Interviewer: The target is the molybdopterin synthase catalytic subunit from Balneolales.

Target sequence: MQELVQDNIWIVIGEQIPSVEDAAGFAGRSDCGAVNIFTGMTRNHEKGRQVQTLYYDCYEEMALNVLSSLAAETCNRHNAGMIVVFHRTGEVPVGECSLVVAVSSPHRKQALDATAELIDRLKEEVPVWKKETFADEVKWKEEQ

Starting nanobody, numbered sequentially: EVQLVESGGGLVQAGGSLRLSCVASGITIRGRTMAWYRQPPGNERDWVATIGISRTSYADSVKGRFTVSRDNAKNTLYLQMNSLEPEDTATYYCWDSYYNIWGQGTLVTVSS

Co-folded model of the target and the binder:
């Protein structure tokens, strides 16, 4: 597990992450009229197959370093107040949360734009890999 | 006016314990995200511990030795520091995330 709390940025990468409520609590600020919260969840299907679980793997130190740079850059570009990113690693069952992002800003436009940019760049630049395990794969193995 | 006032710092021998206090006025600390930071002499400020709504978090260097807590009745945030090491020598600051305010700091010196 890797965790960074510095100034206005809170990042956690690991098997257990803080709650959405923790993210909202950190992101709120008296000079910020907007807090935008995004959660990434494990869906119950993908390409017509039932998903059993997702598995997330990464080089946590490298992922933390890349993500902290992205958060700082995004904050400066959009004049954001607080930025929170929690990314789960390991097994994330259906209906569980793998990603929490919270961004505060003076007004809604900055929070919305910063959140969108940060998530897009996170998916492109942060070395986190996703493996899907399907229900039909589990059933086949059990029958062997 | 919102103020945070730290106290409880001092000189302690390695292996000893101290409990720092941060008394808040002008705000209630119940349900707030607050943190302890420290600044070693001649160095940058480092994060120590955060108390959130449902979780406490700690820097790796202090895990298992330090405990953050709050007493809502006294409107006071605490940092219990056990098994102190010379590397823990620093000025310790209390911080409130919502108002982005800091206390004045309290000095902790750990001697070998």
């Amino acid at each position: 597990m890797q965790e960074l709390v510095q100034d206005n940025i809170w990042i956690v990468i690991g098997e257990q992450i803080p709650s959405v409520e923790d993210a909202a609590g950190f992101a709120g600020r008296s000079d910020c009229g907007a807090v935008n919260i995004f959660t990434g969840m494990t869906r119950n299907h993908e390409k017509g197959r039932q998903v059993q679980t997702l598995y997330y793997d990464c080089y946590e130190e490298m992922a933390l370093n890349v993500l902290s740079s992205l958060a700082a850059e995004t904050c400066n570009r959009h004049n954001a107040g607080m930025i929170v990113v929690f990314h789960r690693t390991g097994e994330v069952p259906v209906g569980e949360c793998s990603l929490v992002v919270a961004v505060s800003s003076p007004h809604r436009k900055q929070a919305l734009d910063a959140t969108a940019e940060l998530i897009d760049r996170l998916k492109e630049e942060v070395p986190v890999w996703k493996k899907e395990t399907f229900a039909d794969e589990v059933k086949w193995k059990e029958e062997q | 006016e919102v103020q945070l006032v730290e106290s409880g710092g001092g000189l302690v021998q390695a292996g000893g314990s101290l409990r720092l206090s941060c008394v808040a006025s002008g705000i209630t600390i119940r349900g707030r995200t607050m943190a302890w930071y420290r600044q070693p002499p001649g160095n940058e400020r480092d994060w120590v511990a955060t108390i959130g709504i449902s979780r406490t978090s700690y820097a790796d260097s202090v895990k298992g030795r330090f405990t953050v807590s709050r007493d809502n009745a006294k409107n006071t945030l605490y940092l219990q520091m056990n098994s102190l090491e010379p590397e823990d020598t620093a000025t310790y600051y209390c911080w409130d995330s919502y108002y982005n305010i800091w206390g004045q700091g309290t000095l902790v010196t750990v001697s070998s």

Designer: All structures and outcomes here are computed predictions, untested by experiment.

Interviewer: The first trial is Ile53Asn, in the binder's CDR2. What happens?

Designer: Ile53 packs against target Glu21 and makes a backbone hydrogen bond to Asp22. The substitution is predicted to destabilize the complex strongly, and no reliable pose emerges. The short, polar Asn may disturb the loop's backbone geometry, but that is a guess.

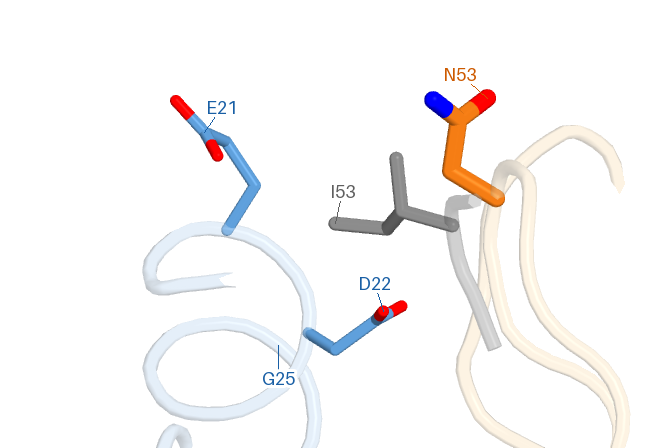
Ile53Asn laid onto the parent's pose near target Glu21, Asp22 and Gly25, with the old side chain gray, the new one orange and target residues blue. Here and below, any dashes link polar atoms that lie close in one sampled model; the text goes by what most predictions agree on, which may be fewer bonds.

Interviewer: What about Tyr98Arg, in CDR3?

Designer: Tyr98 lies against the target's Gly28, Arg29 and Ser30 loop, sharing a backbone hydrogen bond with Ser30. Marked destabilization is predicted, with no dependable binding mode. Arginine probably replaces the flat ring poorly, and it would bring positive charge near Arg29.

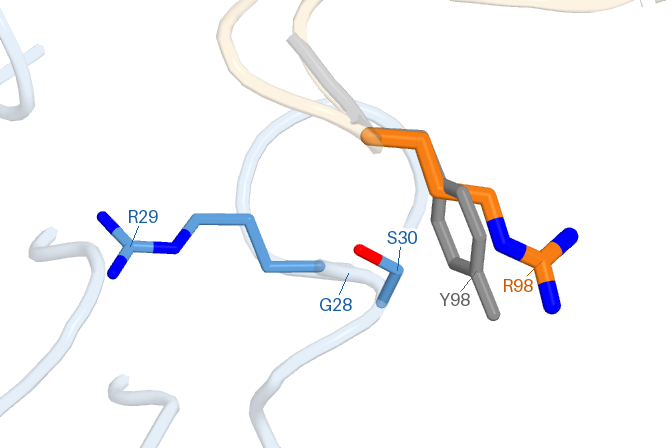
Tyr98Arg overlaid on the parent's pose beside target Gly28, Arg29 and Ser30.

Interviewer: And Thr33Gly, in CDR1?

Designer: Thr33 packs against target Phe26. Predicted stability is essentially unchanged, so the parent stays. Glycine only grazes Phe26, while binder Ser97 gains a backbone hydrogen bond to target Arg29. Either the threonine contributes little or the new bond compensates.

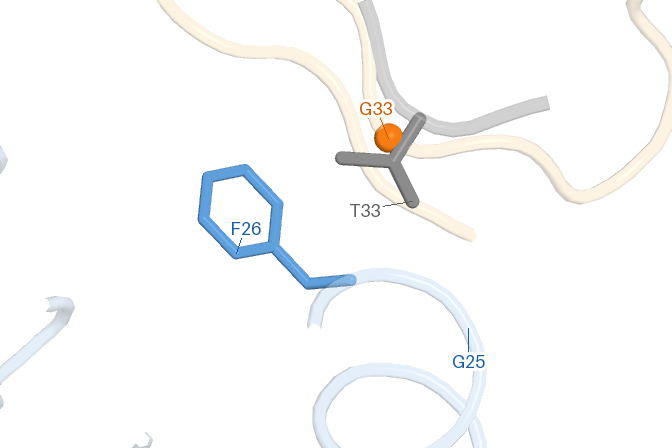
Thr33Gly with target Gly25 and Phe26.

Interviewer: How does Ile53Glu + Ser54Val fare?

Designer: Ile53 contacts target Glu21 and Asp22, while Ser54 hydrogen bonds to Ser19 and Asp22 and also bonds to Asp22 through the backbone. The pair is predicted to destabilize the complex severely, leaving the pose uncertain. Glutamate could repel the two target acids, and valine lacks serine's hydroxyl, but their effects cannot be separated.

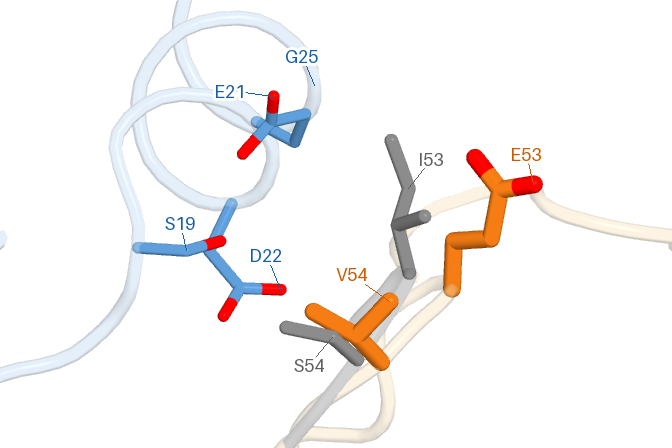
Ile53Glu + Ser54Val placed on the parent's pose near target Ser19, Glu21, Asp22 and Gly25.

Interviewer: What does Ser97Leu do in CDR3?

Designer: Ser97 only brushes target Gly25, Phe26, Gly28 and Arg29. Leucine is predicted to be highly destabilizing, and the binder finds no convincing placement. Those light contacts may conceal a space too narrow for a larger side chain.

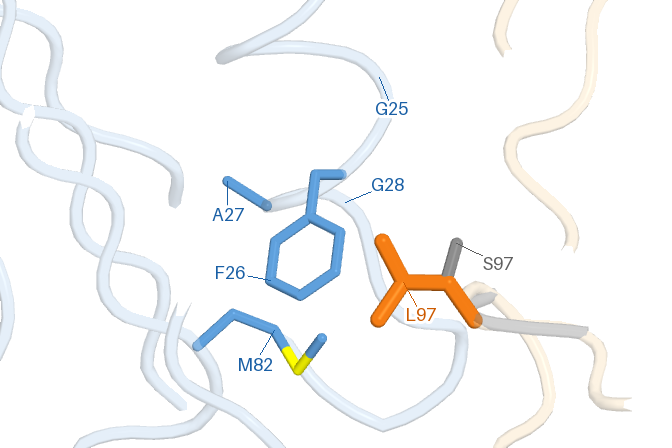
Ser97Leu superimposed on the parent's pose by target Gly25, Phe26, Ala27, Gly28 and Met82.

Interviewer: And Ser97Arg?

Designer: It replaces the same serine, at the end of the target helix carrying Phe26. Again the prediction is strong destabilization without a trustworthy pose. Since a hydrophobic and a charged replacement fare alike, size is the likelier problem.

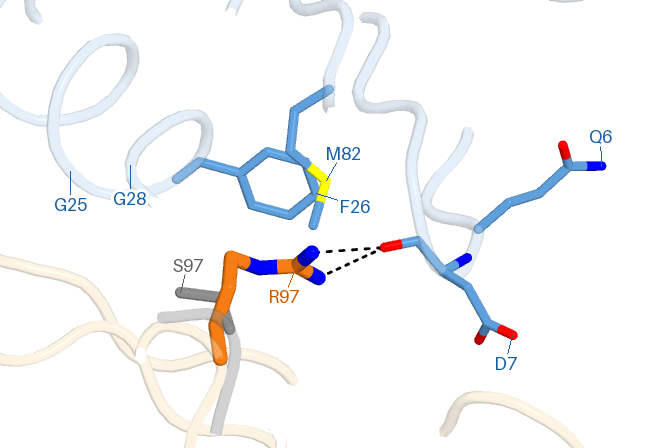
Ser97Arg with target Gln6, Asp7, Gly25, Phe26, Gly28 and Met82.

Interviewer: Next is Gly52Ala, in CDR2.

Designer: Gly52 makes only faint contact with target Asp22. Alanine is predicted to stabilize the complex, and this design becomes the parent. Its methyl group packs against target Trp10 and Asp22, probably filling a small gap. Alanine may also make the loop less flexible.

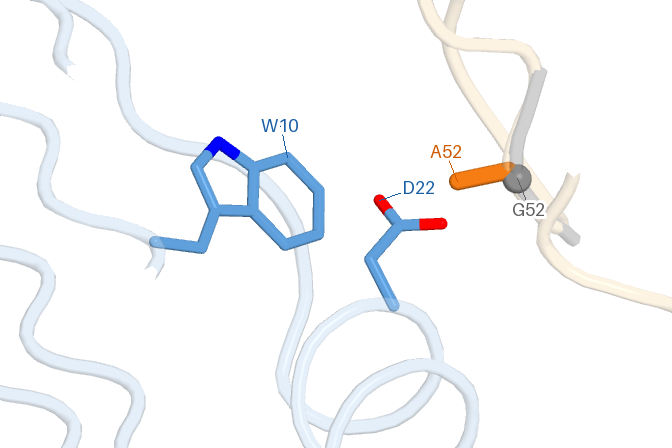
Gly52Ala with target Trp10 and Asp22.

Interviewer: What follows from Arg55Gly on that parent?

Designer: Arg55 forms a salt bridge with target Glu3 and rests against Pro18. A large destabilization is predicted, with no well-defined pose. Glycine can supply neither the charge nor the packing, and it may loosen CDR2 as well.

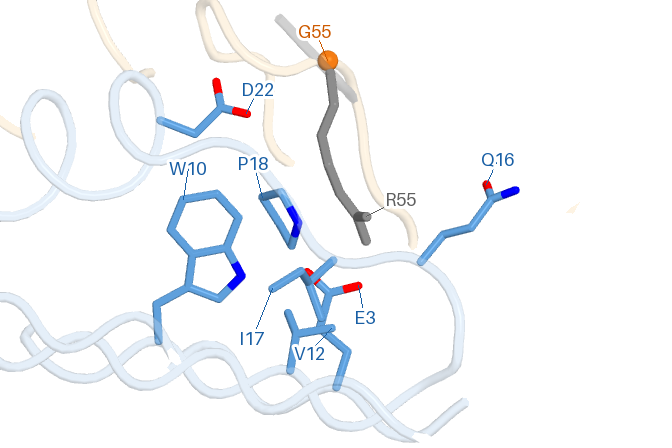
Arg55Gly laid onto the parent's pose, with target residues including Glu3, Trp10 and Pro18.

Interviewer: What if the arginine goes next door, as Ser54Arg?

Designer: Ser54 hydrogen bonds to target Ser19 and Asp22. The substitution is predicted to destabilize the complex greatly, and the docking becomes unreliable. A positive charge might seem suited to this acidic patch, but arginine probably cannot reproduce the hydroxyl's short-range bonds.

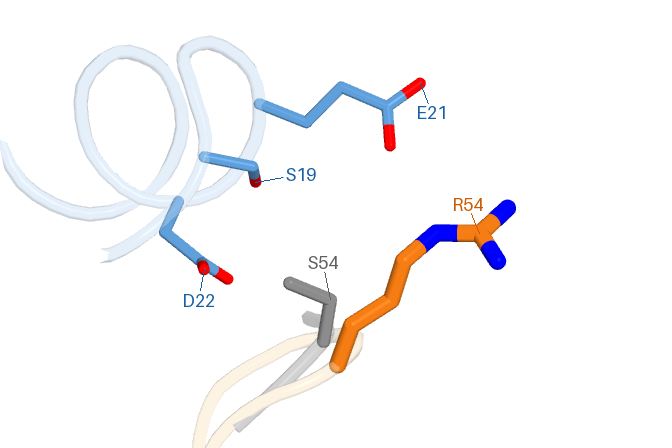
Ser54Arg overlaid on the parent's pose near target Ser19, Glu21 and Asp22.

Interviewer: How about Ser57Ala, also in CDR2?

Designer: Ser57 hydrogen bonds to target Glu3. Alanine is predicted to destabilize the complex. It hardly reaches Glu3, and although binder Asn100 gains packing against target Arg29, that apparently does not make up for the lost bond.

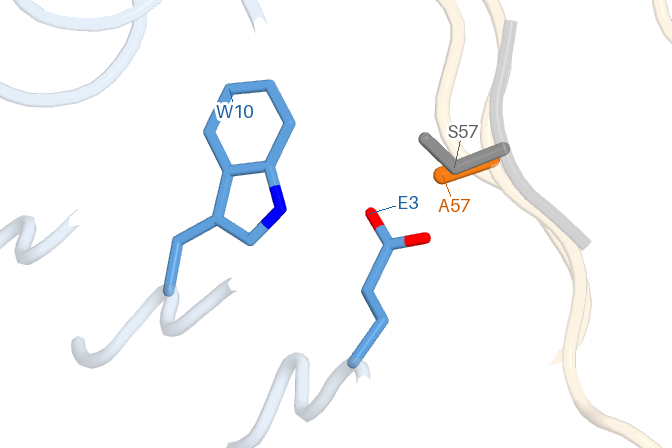
Ser57Ala with target Glu3 and Trp10.

Interviewer: And the same exchange as Ser54Ala?

Designer: This serine's partners are target Ser19 and Asp22. Here the predicted destabilization is large, and no credible pose remains. Alanine is small enough that crowding is unlikely, which suggests that the hydroxyl itself matters.

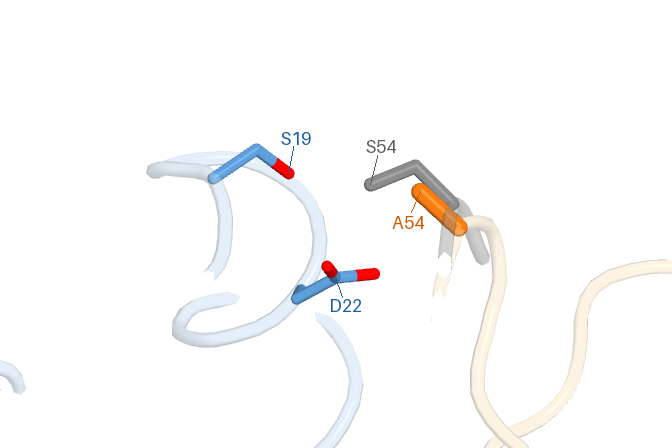
Ser54Ala with target Ser19 and Asp22.

Interviewer: What comes of Thr33Asn + Ala52Val?

Designer: Thr33 sits against target Phe26, and Ala52 against Trp10 and Asp22. Together the substitutions are predicted to destabilize the complex. Asn33 keeps the Phe26 contact, Val52 adds Gly25, and binder Arg55 gains packing on Trp10, but binder Trp95 loses Phe26. Valine may overfill the gap and shift the binder, though the asparagine could also be responsible.

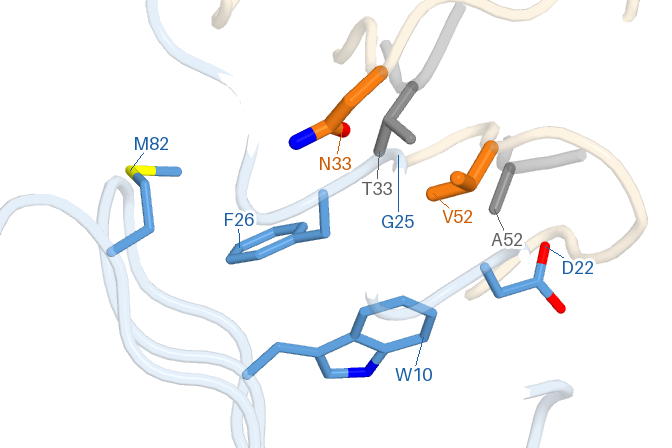
Thr33Asn + Ala52Val with target Trp10, Asp22, Gly25, Phe26 and Met82.

Interviewer: Then Thr50Met + Ile53Gln, both in CDR2?

Designer: Thr50 scarcely contacts target Val5, while Ile53 packs on Glu21 and has its backbone bond to Asp22. This combination is predicted to stabilize the complex and becomes the parent, retaining Ala52. Met50 reaches target Val5, Trp10 and Phe26. Gln53 keeps the backbone bond but gives up the Glu21 packing, so that packing appears dispensable here. A flexible methionine filling a hydrophobic patch is a plausible explanation, but neither substitution is tried alone.

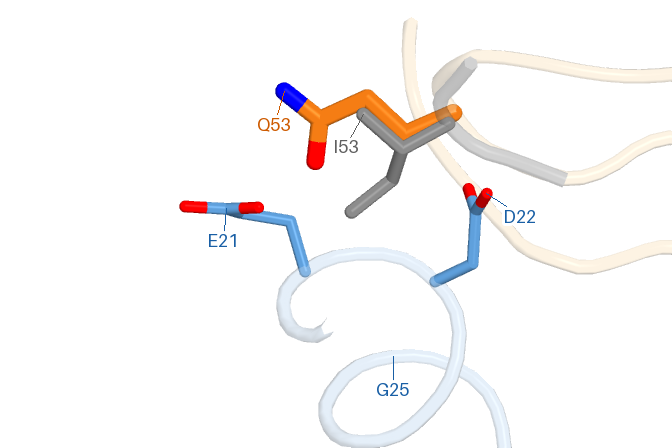
Ile53Gln with target Glu21, Asp22 and Gly25.

Interviewer: What is the prediction for Ser57Phe + Tyr98Val?

Designer: Ser57 bonds to target Glu3, and Tyr98 covers the loop from Gly28 to Ser30. The prediction is severe destabilization, with the binder's placement unresolved. Phenylalanine removes a hydroxyl and adds bulk, while valine removes a broad ring. Other substitutions at each position are also unfavorable, so both may contribute.

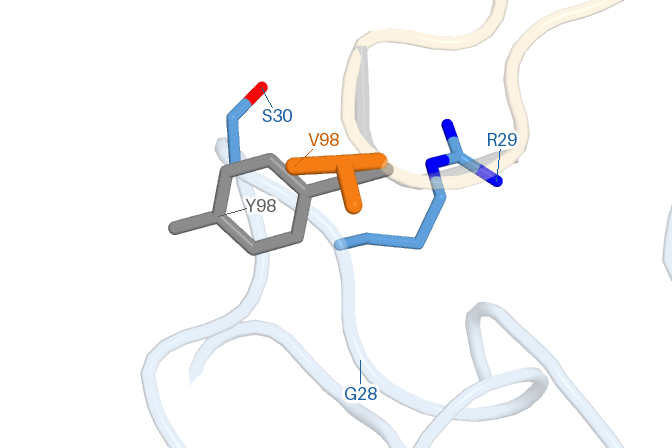
Tyr98Val placed on the parent's pose beside target Gly28, Arg29 and Ser30.

Interviewer: How does Ser97Lys compare with the parent?

Designer: Ser97 lightly touches target Gly25, Phe26, Gly28 and Arg29. Lysine is predicted to destabilize the complex strongly. It does hydrogen bond to the backbone of Gly25, Phe26 and Gly28 and pack against Phe26 and Met82. Binder Tyr37 also gains a hydrogen bond to target Asp7, and Tyr98 another involving Ser30. However, binder Trp47 loses its packing on Glu3, and Trp95 on Phe26. As with leucine and arginine, the bulk probably disrupts the surrounding fit, and partly burying a charge may add to the cost.

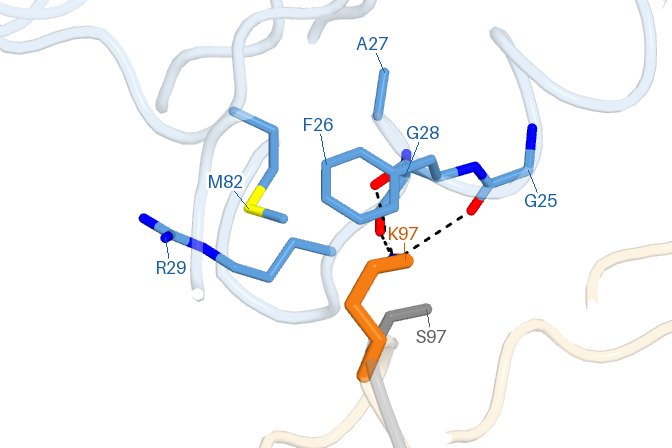
Ser97Lys with target Gly25, Phe26, Ala27, Gly28, Arg29 and Met82.

Interviewer: And Thr33Val + Ser54Arg?

Designer: Thr33 packs on target Phe26, and in this parent Ser54 bonds to Asp22 through both side chain and backbone. A large destabilization is predicted. Val33 contacts Gly25 and Phe26, and Arg54 forms a salt bridge with Glu21, but the bonds from position 54 to Asp22 disappear, as does binder Ala52's packing there. Ser54Arg is the likelier cause, since it is strongly unfavorable alone in an earlier parent. The salt bridge seems a poor trade for the hold on Asp22.

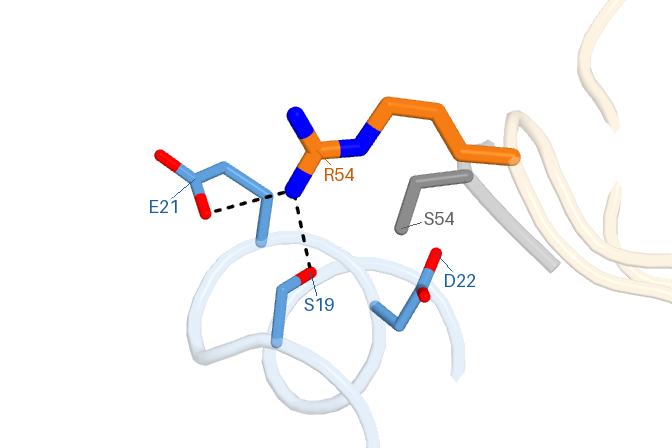
Ser54Arg with target Ser19, Glu21 and Asp22.

Interviewer: Which design is best overall?

Designer: The one carrying Thr50Met + Gly52Ala + Ile53Gln. It is predicted to form a much more stable complex than the starting nanobody, though confidence in its modelled interface is only moderate.

Final sequence: EVQLVESGGGLVQAGGSLRLSCVASGITIRGRTMAWYRQPPGNERDWVAMIAQSRTSYADSVKGRFTVSRDNAKNTLYLQMNSLEPEDTATYYCWDSYYNIWGQGTLVTVSS

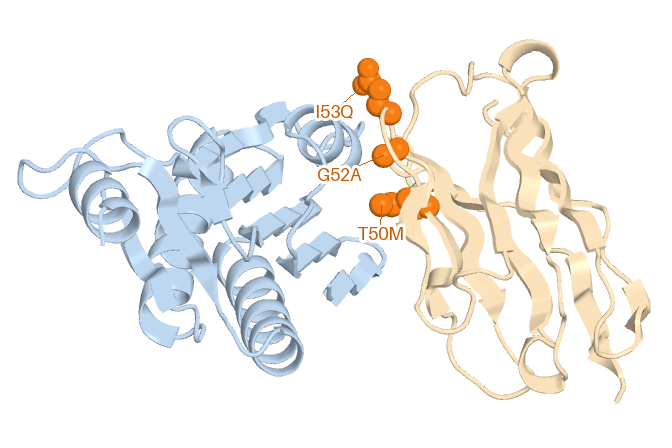
The whole final complex, with the target pale blue, the binder pale orange and the side chains that differ from the start as orange spheres.

Interviewer: What does this target want from a binder?

Designer: The predictions favor precise polar contacts around a snug hydrophobic patch. Target Asp22 is best served by serine at binder position 54, alongside a backbone bond from position 53. Target Glu3 pairs with the positive charge of Arg55, which also packs on Trp10 and Pro18, and with the hydroxyl of Ser57. The target loop from Gly28 to Ser30 favors the ring of Tyr98, with binder Tyr99 and Asn100 adding contacts.

For the hydrophobic patch, the favored design places Met50 against target Val5, Trp10 and Phe26, with small Ala52 nearby and Gln53 accompanying the methionine. Binder Trp47 covers target Glu3 and Val5, and Trp95 covers Phe26 and Met82, although neither tryptophan is substituted in these trials. Binder position 33 looks less demanding, since it tolerates glycine.

The predictions argue against large side chains at binder position 97, asparagine at 53, and replacing Ser54, Arg55, Ser57 or Tyr98. Anything larger than alanine at 52 deserves caution. Extra hydrogen bonds or a salt bridge are not expected to help if making them pulls the binder away from Asp22 or lifts its tryptophans off the target.